Mutations in a nanobody designed against a Rap1a immunity protein domain-containing protein

The target is a Rap1a immunity protein domain-containing protein from Alcaligenaceae.

Target sequence: MKLFVPLLSLAALTAQPALAAEPWTGAFWNEQCAPGAGGEASLGCSSFVMGAIDGMRVQSMATKTPLPFCAPGNVSTGRTVELFRQRLASRPQDHGLPAVVILVNALGEAYPCKQ

Starting nanobody, numbered sequentially along the chain: QVQLVESGGGLVQAGGSLRLSCAASGRTSSIKSTGWFRQAPGKEREIVGAIGIWLDYTYYADSVRGRVTISRDYAQNTVYLQMNSLKPEDTAVYYCAAAVRGGVVVSLEPSDYDYWGQGTQVTVSS

Structure prediction before any mutation:
Amino acid sequence: MKLFVPLLSLAALTAQPALAAEPWTGAFWNEQCAPGAGGEASLGCSSFVMGAIDGMRVQSMATKTPLPFCAPGNVSTGRTVELFRQRLASRPQDHGLPAVVILVNALGEAYPCKQ
Amino acid sequence: QVQLVESGGGLVQAGGSLRLSCAASGRTSSIKSTGWFRQAPGKEREIVGAIGIWLDYTYYADSVRGRVTISRDYAQNTVYLQMNSLKPEDTAVYYCAAAVRGGVVVSLEPSDYDYWGQGTQVTVSS
């Protein structure tokens, strides 16, 4: 049991070249949201951002936990996507985080709640 | 405006456990996330993990995932780092840090943290 798994598995993990980023990560969405990625990538980016925000809103209502950002009601989808894209582009060190975490941080920084 | 005091460091055998505490005082309601960092001799300071104010989301670096747990005591304004299955490679000065600006979940970079404790030495012997 011990011999056949630990050593080879560890070596394989450390030796692998960069693979395609997992769809849940900032690295994946940095590519999908980049300018010039194509029309479908643009729609995919917008849909991801809108879906994530709607999911957070539902969770906030269900758990009675305030949203971690306080965006004005007139903030456009385009502005929100741009904040996400800009944070992805400017912070490659965060690309291993879940993309939703990066989105929440971008919105929380741009639209802090007063307290 | 925020003061952080670490405690709980010391000498421990490999395979052992240790719990570090980070007690915050001052304007603690301004804290958006608390991070644990470590710096081994000759190495750069690196994140161990962090806890944010939103849903107590926790992040753990790959090098420690599965062996550490970060928790919070809201009544005492204290964040804990529980470390288990310690290895000699875990020997370092451990720092807690608080971010009062930026993201509300976690921040991974030391430059995102505004306030730092003085550090506590953890030494893991063979």

All structures and outcomes described here are computational predictions, and binding has not been measured.

Trial 1. G103P, in the nanobody's CDR3, leaves predicted affinity essentially unchanged. The glycine only grazes target R87 and N105, whereas the proline ring rests against N105. This added contact brings no evident benefit, and the starting design remains the baseline.

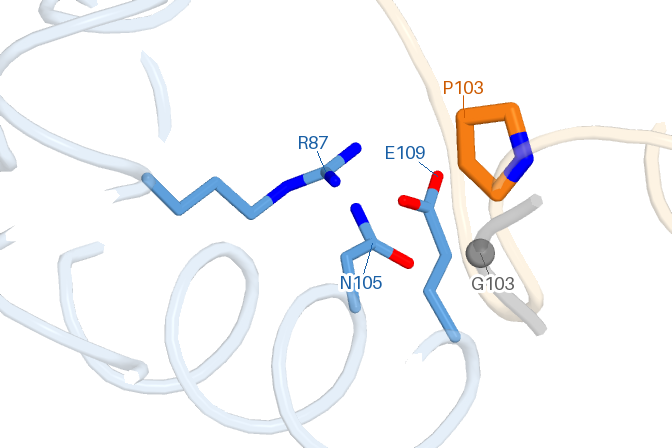
G103P near target R87, N105 and E109, with the old side chain in gray, the new one in orange and target residues in blue. The close-ups each come from a single predicted structure, whose polar contacts are dashed; the discussion ignores those that don't recur across predictions.

Trial 2. With G102R and G103K in CDR3, the design ranks level with the baseline. Both glycines make only marginal contact. R102 forms a salt bridge with target E109 but lies near the positively charged target R91, while K103 makes a backbone hydrogen bond to target E109. Nanobody V104 loses its hydrogen bond to target N105, and nanobody V105 its contact with target V101. Gains and losses may cancel; neither mutation is kept.

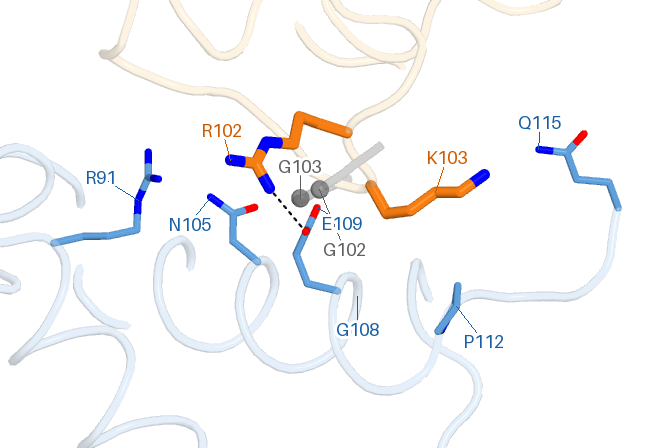
G102R and G103K with target R91, N105, G108 and E109.

Trial 3. S107T, also in CDR3, is expected to have little effect on affinity. The serine has no consistent target contact, and the threonine hydrogen-bonds to target R91. Such a bond may offer little over hydration of the same groups. The serine stays.

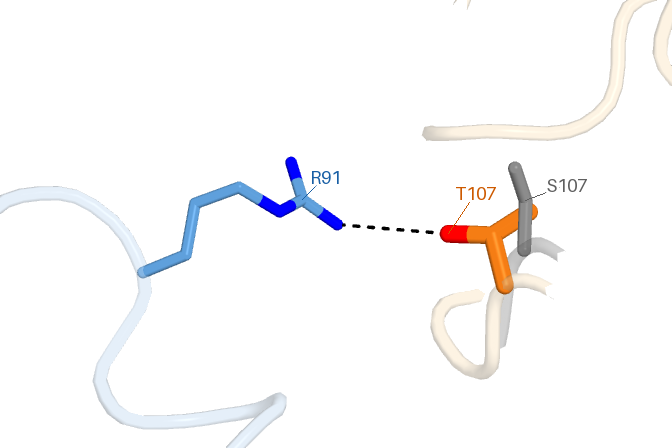
S107T beside target R91.

Trial 4. Y59W in CDR2 leaves predicted binding about the same. Tyrosine and tryptophan both lie against L97 in a target loop, suggesting that the smaller ring already supplies the useful nonpolar contact. The baseline is unchanged.

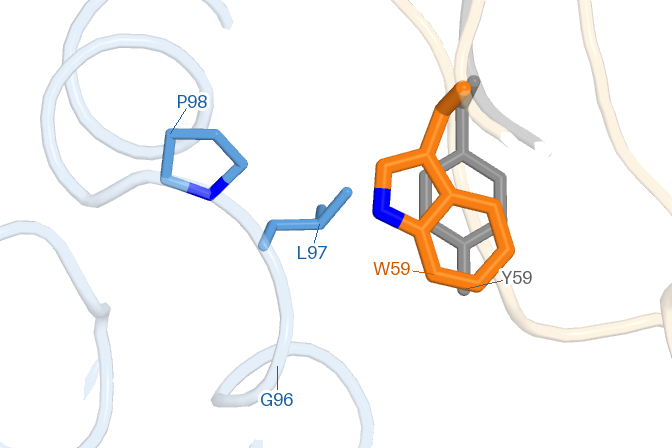
Y59W with target G96, L97 and P98.

Trial 5. W54V in CDR2 and V106T in CDR3 are together predicted to diminish binding severely. In the baseline, W54 covers target M56, P68 and V104, and V106 makes a backbone hydrogen bond to target N105. The variant cannot be placed reliably on the target. Removing a broad aromatic surface and making position 106 more polar could each contribute, and the pair is discarded.

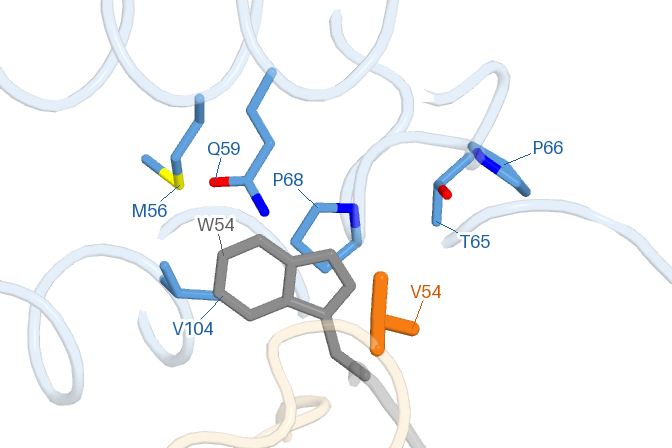
W54V with target M56, Q59, P68 and V104.

Trial 6. When Y57R in CDR2 is combined with V106I, predicted affinity falls steeply. Y57 ordinarily packs against V101 on a target helix, near the hydrogen bond between nanobody V106 and target N105. No dependable complex emerges. Arginine may be a poor partner for the nonpolar valine, or isoleucine may crowd the site; the trial cannot separate these possibilities. Neither mutation is retained.

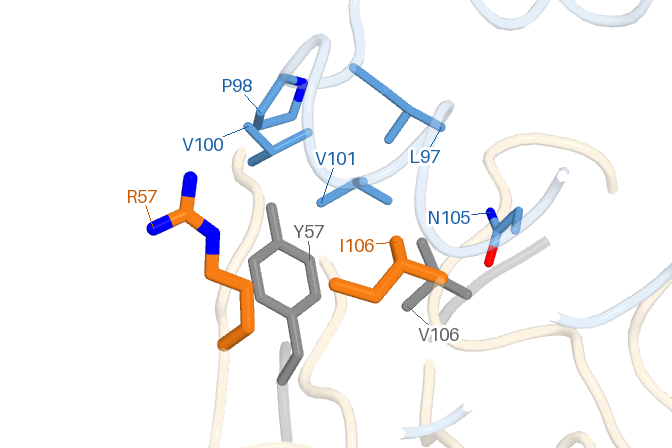
Y57R and V106I with target L97, P98, V101 and N105.

Trial 7. V106P alone is expected to reduce affinity sharply. The variant has no well-defined binding mode. Proline lacks an amide hydrogen and restricts the main chain, so it plausibly disrupts the backbone hydrogen bond that valine makes to target N105. Valine is kept.

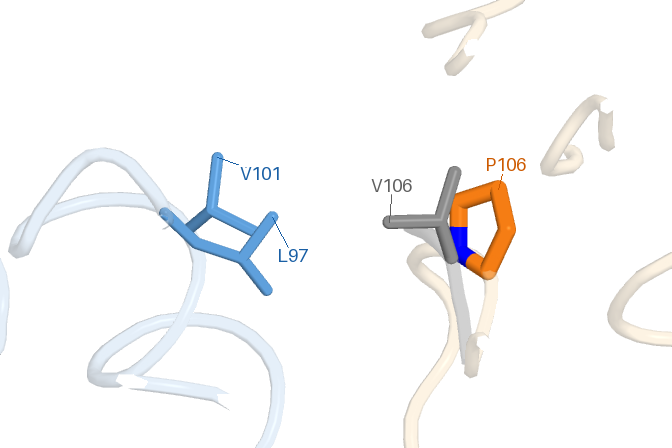
V106P near target L97 and V101.

Trial 8. V105F in CDR3 is predicted to boost binding. Like valine, phenylalanine packs against target V101 and V104 and makes a backbone hydrogen bond to target N105. Its larger ring may fill this nonpolar patch more fully. The surroundings also adjust: nanobody W54 leaves target V104 and hydrogen-bonds to target S60, and both W54 and its neighbor L55 reach target Q59. Nanobody V104 gives up its contact with target P68 and its hydrogen bond to N105. The V105F design becomes the baseline.

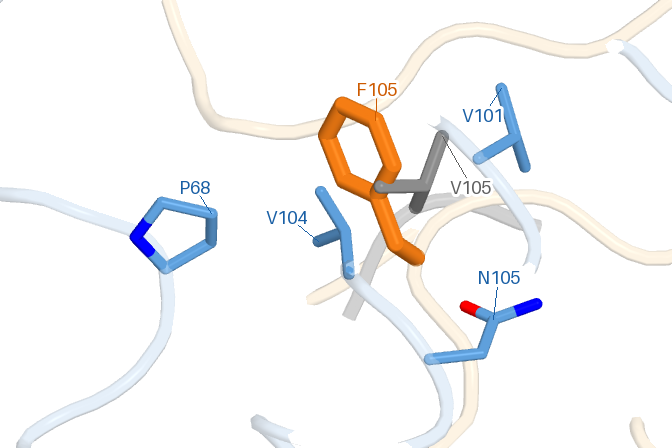
V105F with target P68, V101, V104 and N105.

Trial 9. S30N in CDR1, paired with V106T, ranks far lower than the new baseline. Neither residue at position 30 holds a target contact. T106 preserves the backbone bond to target N105 but lacks the packing that valine now has against target V101. The hydrogen bonds from nanobody W54 to target S60 and from nanobody G103 to target R87 also disappear. Replacing a methyl group with a hydroxyl at 106 is the likelier cause, although it is not isolated here. Both mutations are dropped.

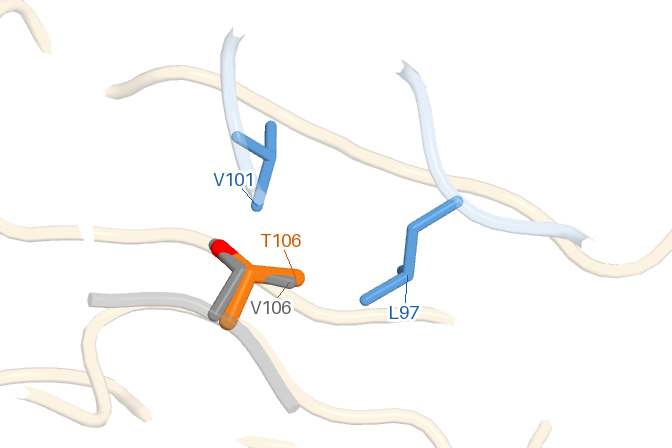
V106T near target L97 and V101.

Trial 10. With G103P on the F105 baseline, predicted affinity falls markedly. G103 now makes a backbone hydrogen bond to target R87, and the proline variant yields no reliable complex. The same mutation was neutral in trial 1, which suggests that the adjusted loop needs a conformation or bond that proline cannot provide. Glycine remains.

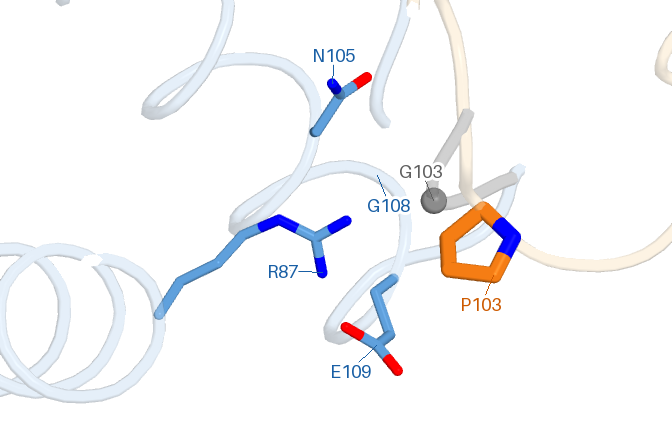
G103P with target R87, N105, G108 and E109.

Trial 11. The CDR3 mutations V106P and L108P are expected to reduce affinity greatly. V106 ordinarily contacts target V101 and N105, and L108 lies on target L97; with both prolines, the nanobody's placement is uncertain. V106P was disruptive alone in trial 7, so little can be inferred about L108P. The baseline stands.

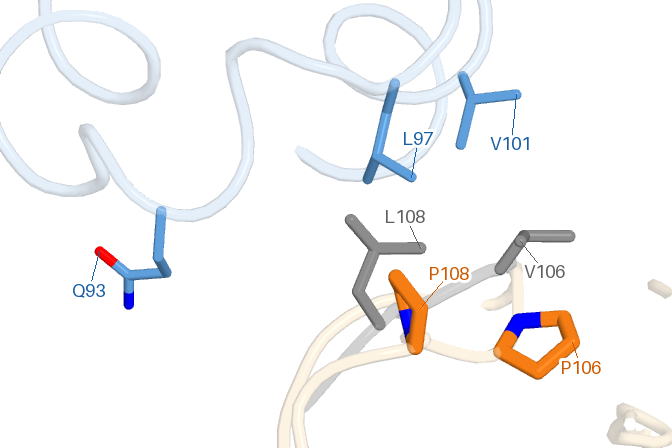
V106P and L108P with target Q93, L97 and V101.

Trial 12. V106S ranks much lower than the baseline. Serine only brushes target L97 and N105, keeping neither valine's packing on target V101 nor its backbone hydrogen bond. Nanobody W54 also shifts from target Q59 and S60 back toward target V104. This single mutation suggests that the valine side chain helps seat the main chain against the target helix. It is not adopted.

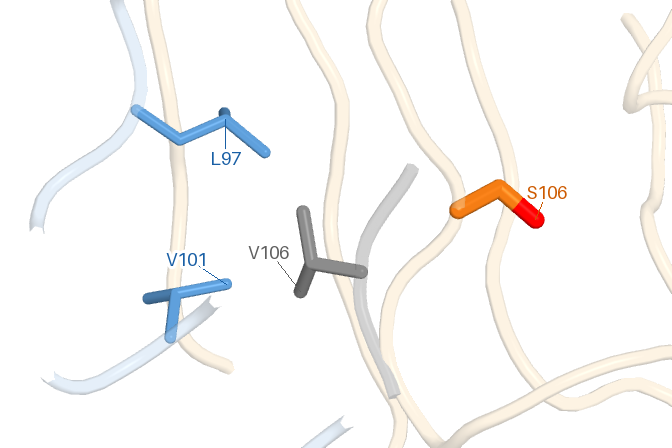
V106S near target L97 and V101.

Trial 13. Combining W54F with F105I is predicted to diminish binding substantially. In the baseline, W54 spans target M56, Q59, L67 and P68 and bonds to S60, while F105 covers target V101 and V104. The variant finds no convincing orientation. Both side chains shrink, and phenylalanine lacks tryptophan's hydrogen-bond donor, so either mutation could be responsible. Neither is kept.

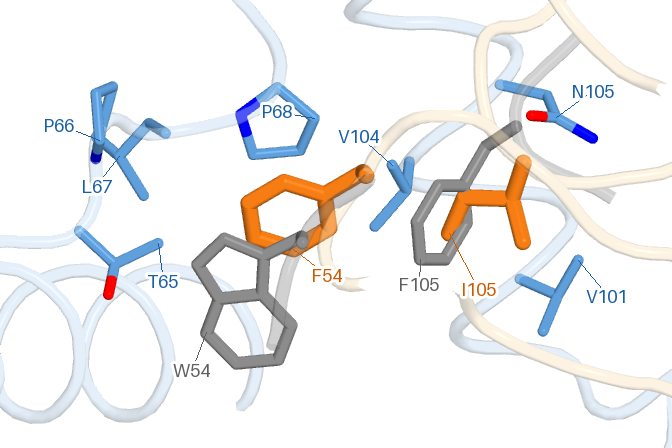
W54F and F105I with target L67, P68, V101, V104 and N105.

Trial 14. For V104K with V106P, both in CDR3, predicted affinity falls far below the baseline. Nanobody V104 has only slight contact with target N105, whereas V106 bonds to that residue and packs on target V101. The variant's binding mode is unresolved. The proline could account for this by itself, leaving the lysine's effect unknown. The pair is set aside.

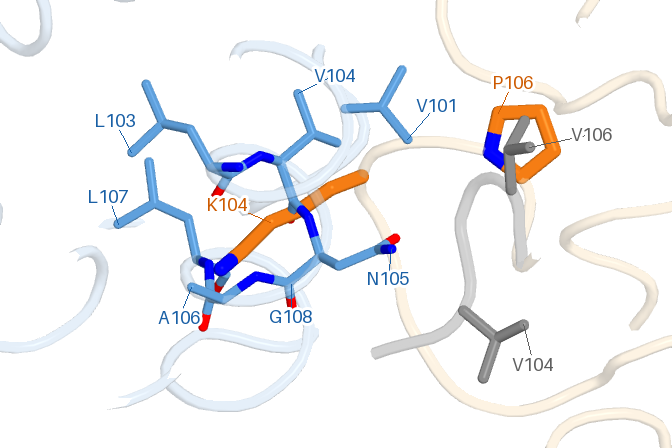
V104K and V106P laid onto the baseline's pose, with target V101, V104, N105 and G108.

Trial 15. G103A is expected to reduce affinity. Alanine packs against target G108 and E109 in place of glycine's backbone bond to target R87, and nanobody W54 gains a hydrogen bond to the backbone of target P66. These new contacts apparently do not compensate, suggesting that even a methyl group disturbs the loop in this background. Glycine is retained.

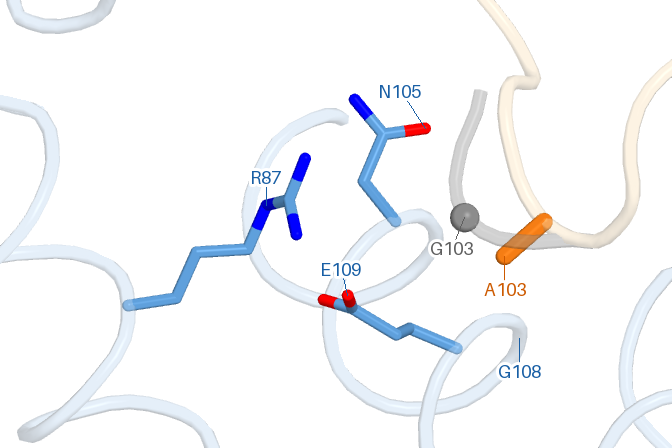
G103A with target R87, N105, G108 and E109.

Trial 16. With A99I and L108T in CDR3, predicted affinity rises. Position 99 makes no stable target contact before or after, and T108 rests on target L97 as leucine did. The differences lie elsewhere: nanobody V100 gains a backbone hydrogen bond to target Q115, and nanobody G103 and V104 gain backbone bonds to target E109, with G103 releasing target R87. Nanobody D112 also ceases to lie near the similarly charged target D94. The mutations may act by reshaping CDR3, but neither can be credited individually. Both join F105 in the baseline.

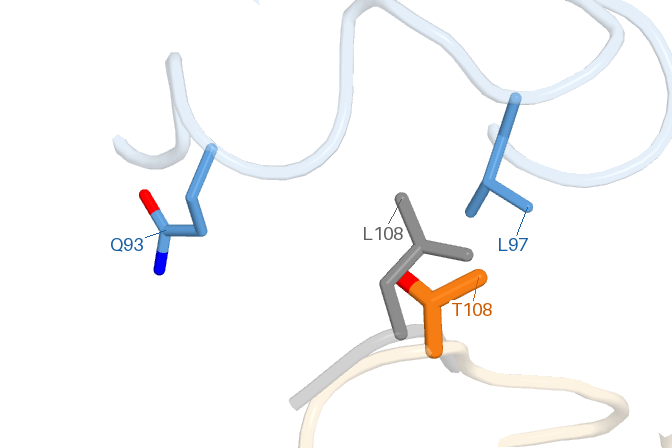
L108T with target Q93 and L97.

Trial 17. G103P with S107T ranks far lower than this baseline. Proline packs against target E109 but loses glycine's backbone bond to it, and T107, like serine, makes only glancing contacts around target R91. The bonds from nanobody V100 to target Q115 and from nanobody V104 to target E109 are lost too, despite new contacts between nanobody W54 and target T65 and P66. Trials 3 and 10 point to proline as the likelier cause. Neither mutation is carried forward.

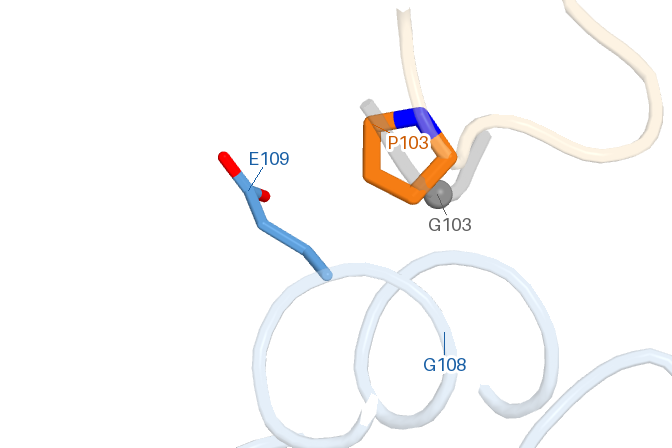
G103P beside target G108 and E109.

Trial 18. S30N with G103D is predicted to diminish binding strongly. N30 loses serine's faint contact with target Q115. D103 lies against target G108 and E109 without glycine's backbone bond, and nanobody V100 and V104 again lose their hydrogen bonds. Added bulk and a negative charge beside glutamate are plausible causes, although S30N may contribute. The baseline is unchanged.

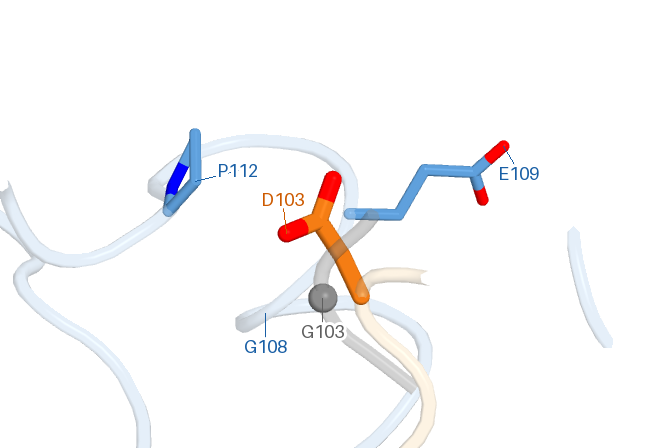
G103D with target G108, E109 and P112.

The best design is that of trial 16, carrying A99I, V105F and L108T. It ranks far higher than the starting nanobody, and its interface is predicted with moderate confidence.

Final sequence: QVQLVESGGGLVQAGGSLRLSCAASGRTSSIKSTGWFRQAPGKEREIVGAIGIWLDYTYYADSVRGRVTISRDYAQNTVYLQMNSLKPEDTAVYYCAAIVRGGVFVSTEPSDYDYWGQGTQVTVSS

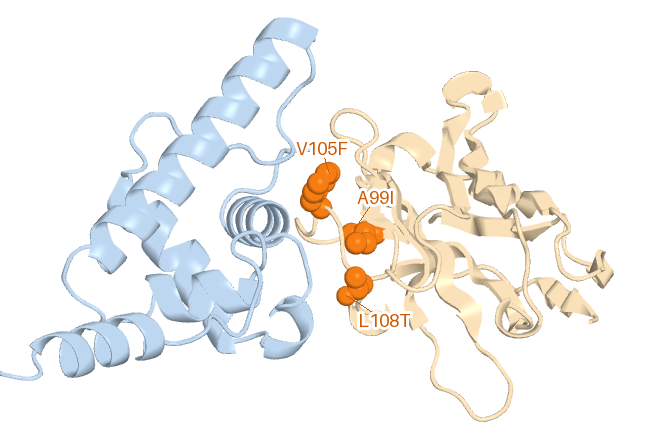
The final complex, with the target in pale blue, the nanobody in pale orange and side chains that differ from the start as orange spheres.

The predictions favor a binder that covers the target's nonpolar surface and hydrogen-bonds to it through the CDR3 backbone. Phenylalanine is preferred to valine at nanobody position 105, where it finally lies on target P68 and V104. Position 106 favors valine against target V101, and both positions make backbone bonds to target N105. In CDR2, W54 offers a broad ring to target M56, Q59, L67 and P68 and a hydrogen bond to S60, although its replacements were tested only alongside other mutations. Nanobody Y57 covers target V101, and position 59 accepts tyrosine or tryptophan against target L97.

Toward the edge of the site, the predictions favor glycine at nanobody position 103 once F105 is present, with backbone bonds to target E109 and Q115 accompanying the A99I and L108T pair. Nanobody D112 retains its salt bridge with target R91, while extra polar contacts from positions 102 and 107 show no net benefit. The changes to avoid are serine or proline at 106, probably any other departure from valine there, side chains at 103 in the F105 background, and simultaneous trimming of the aromatic residues at 54 and 105.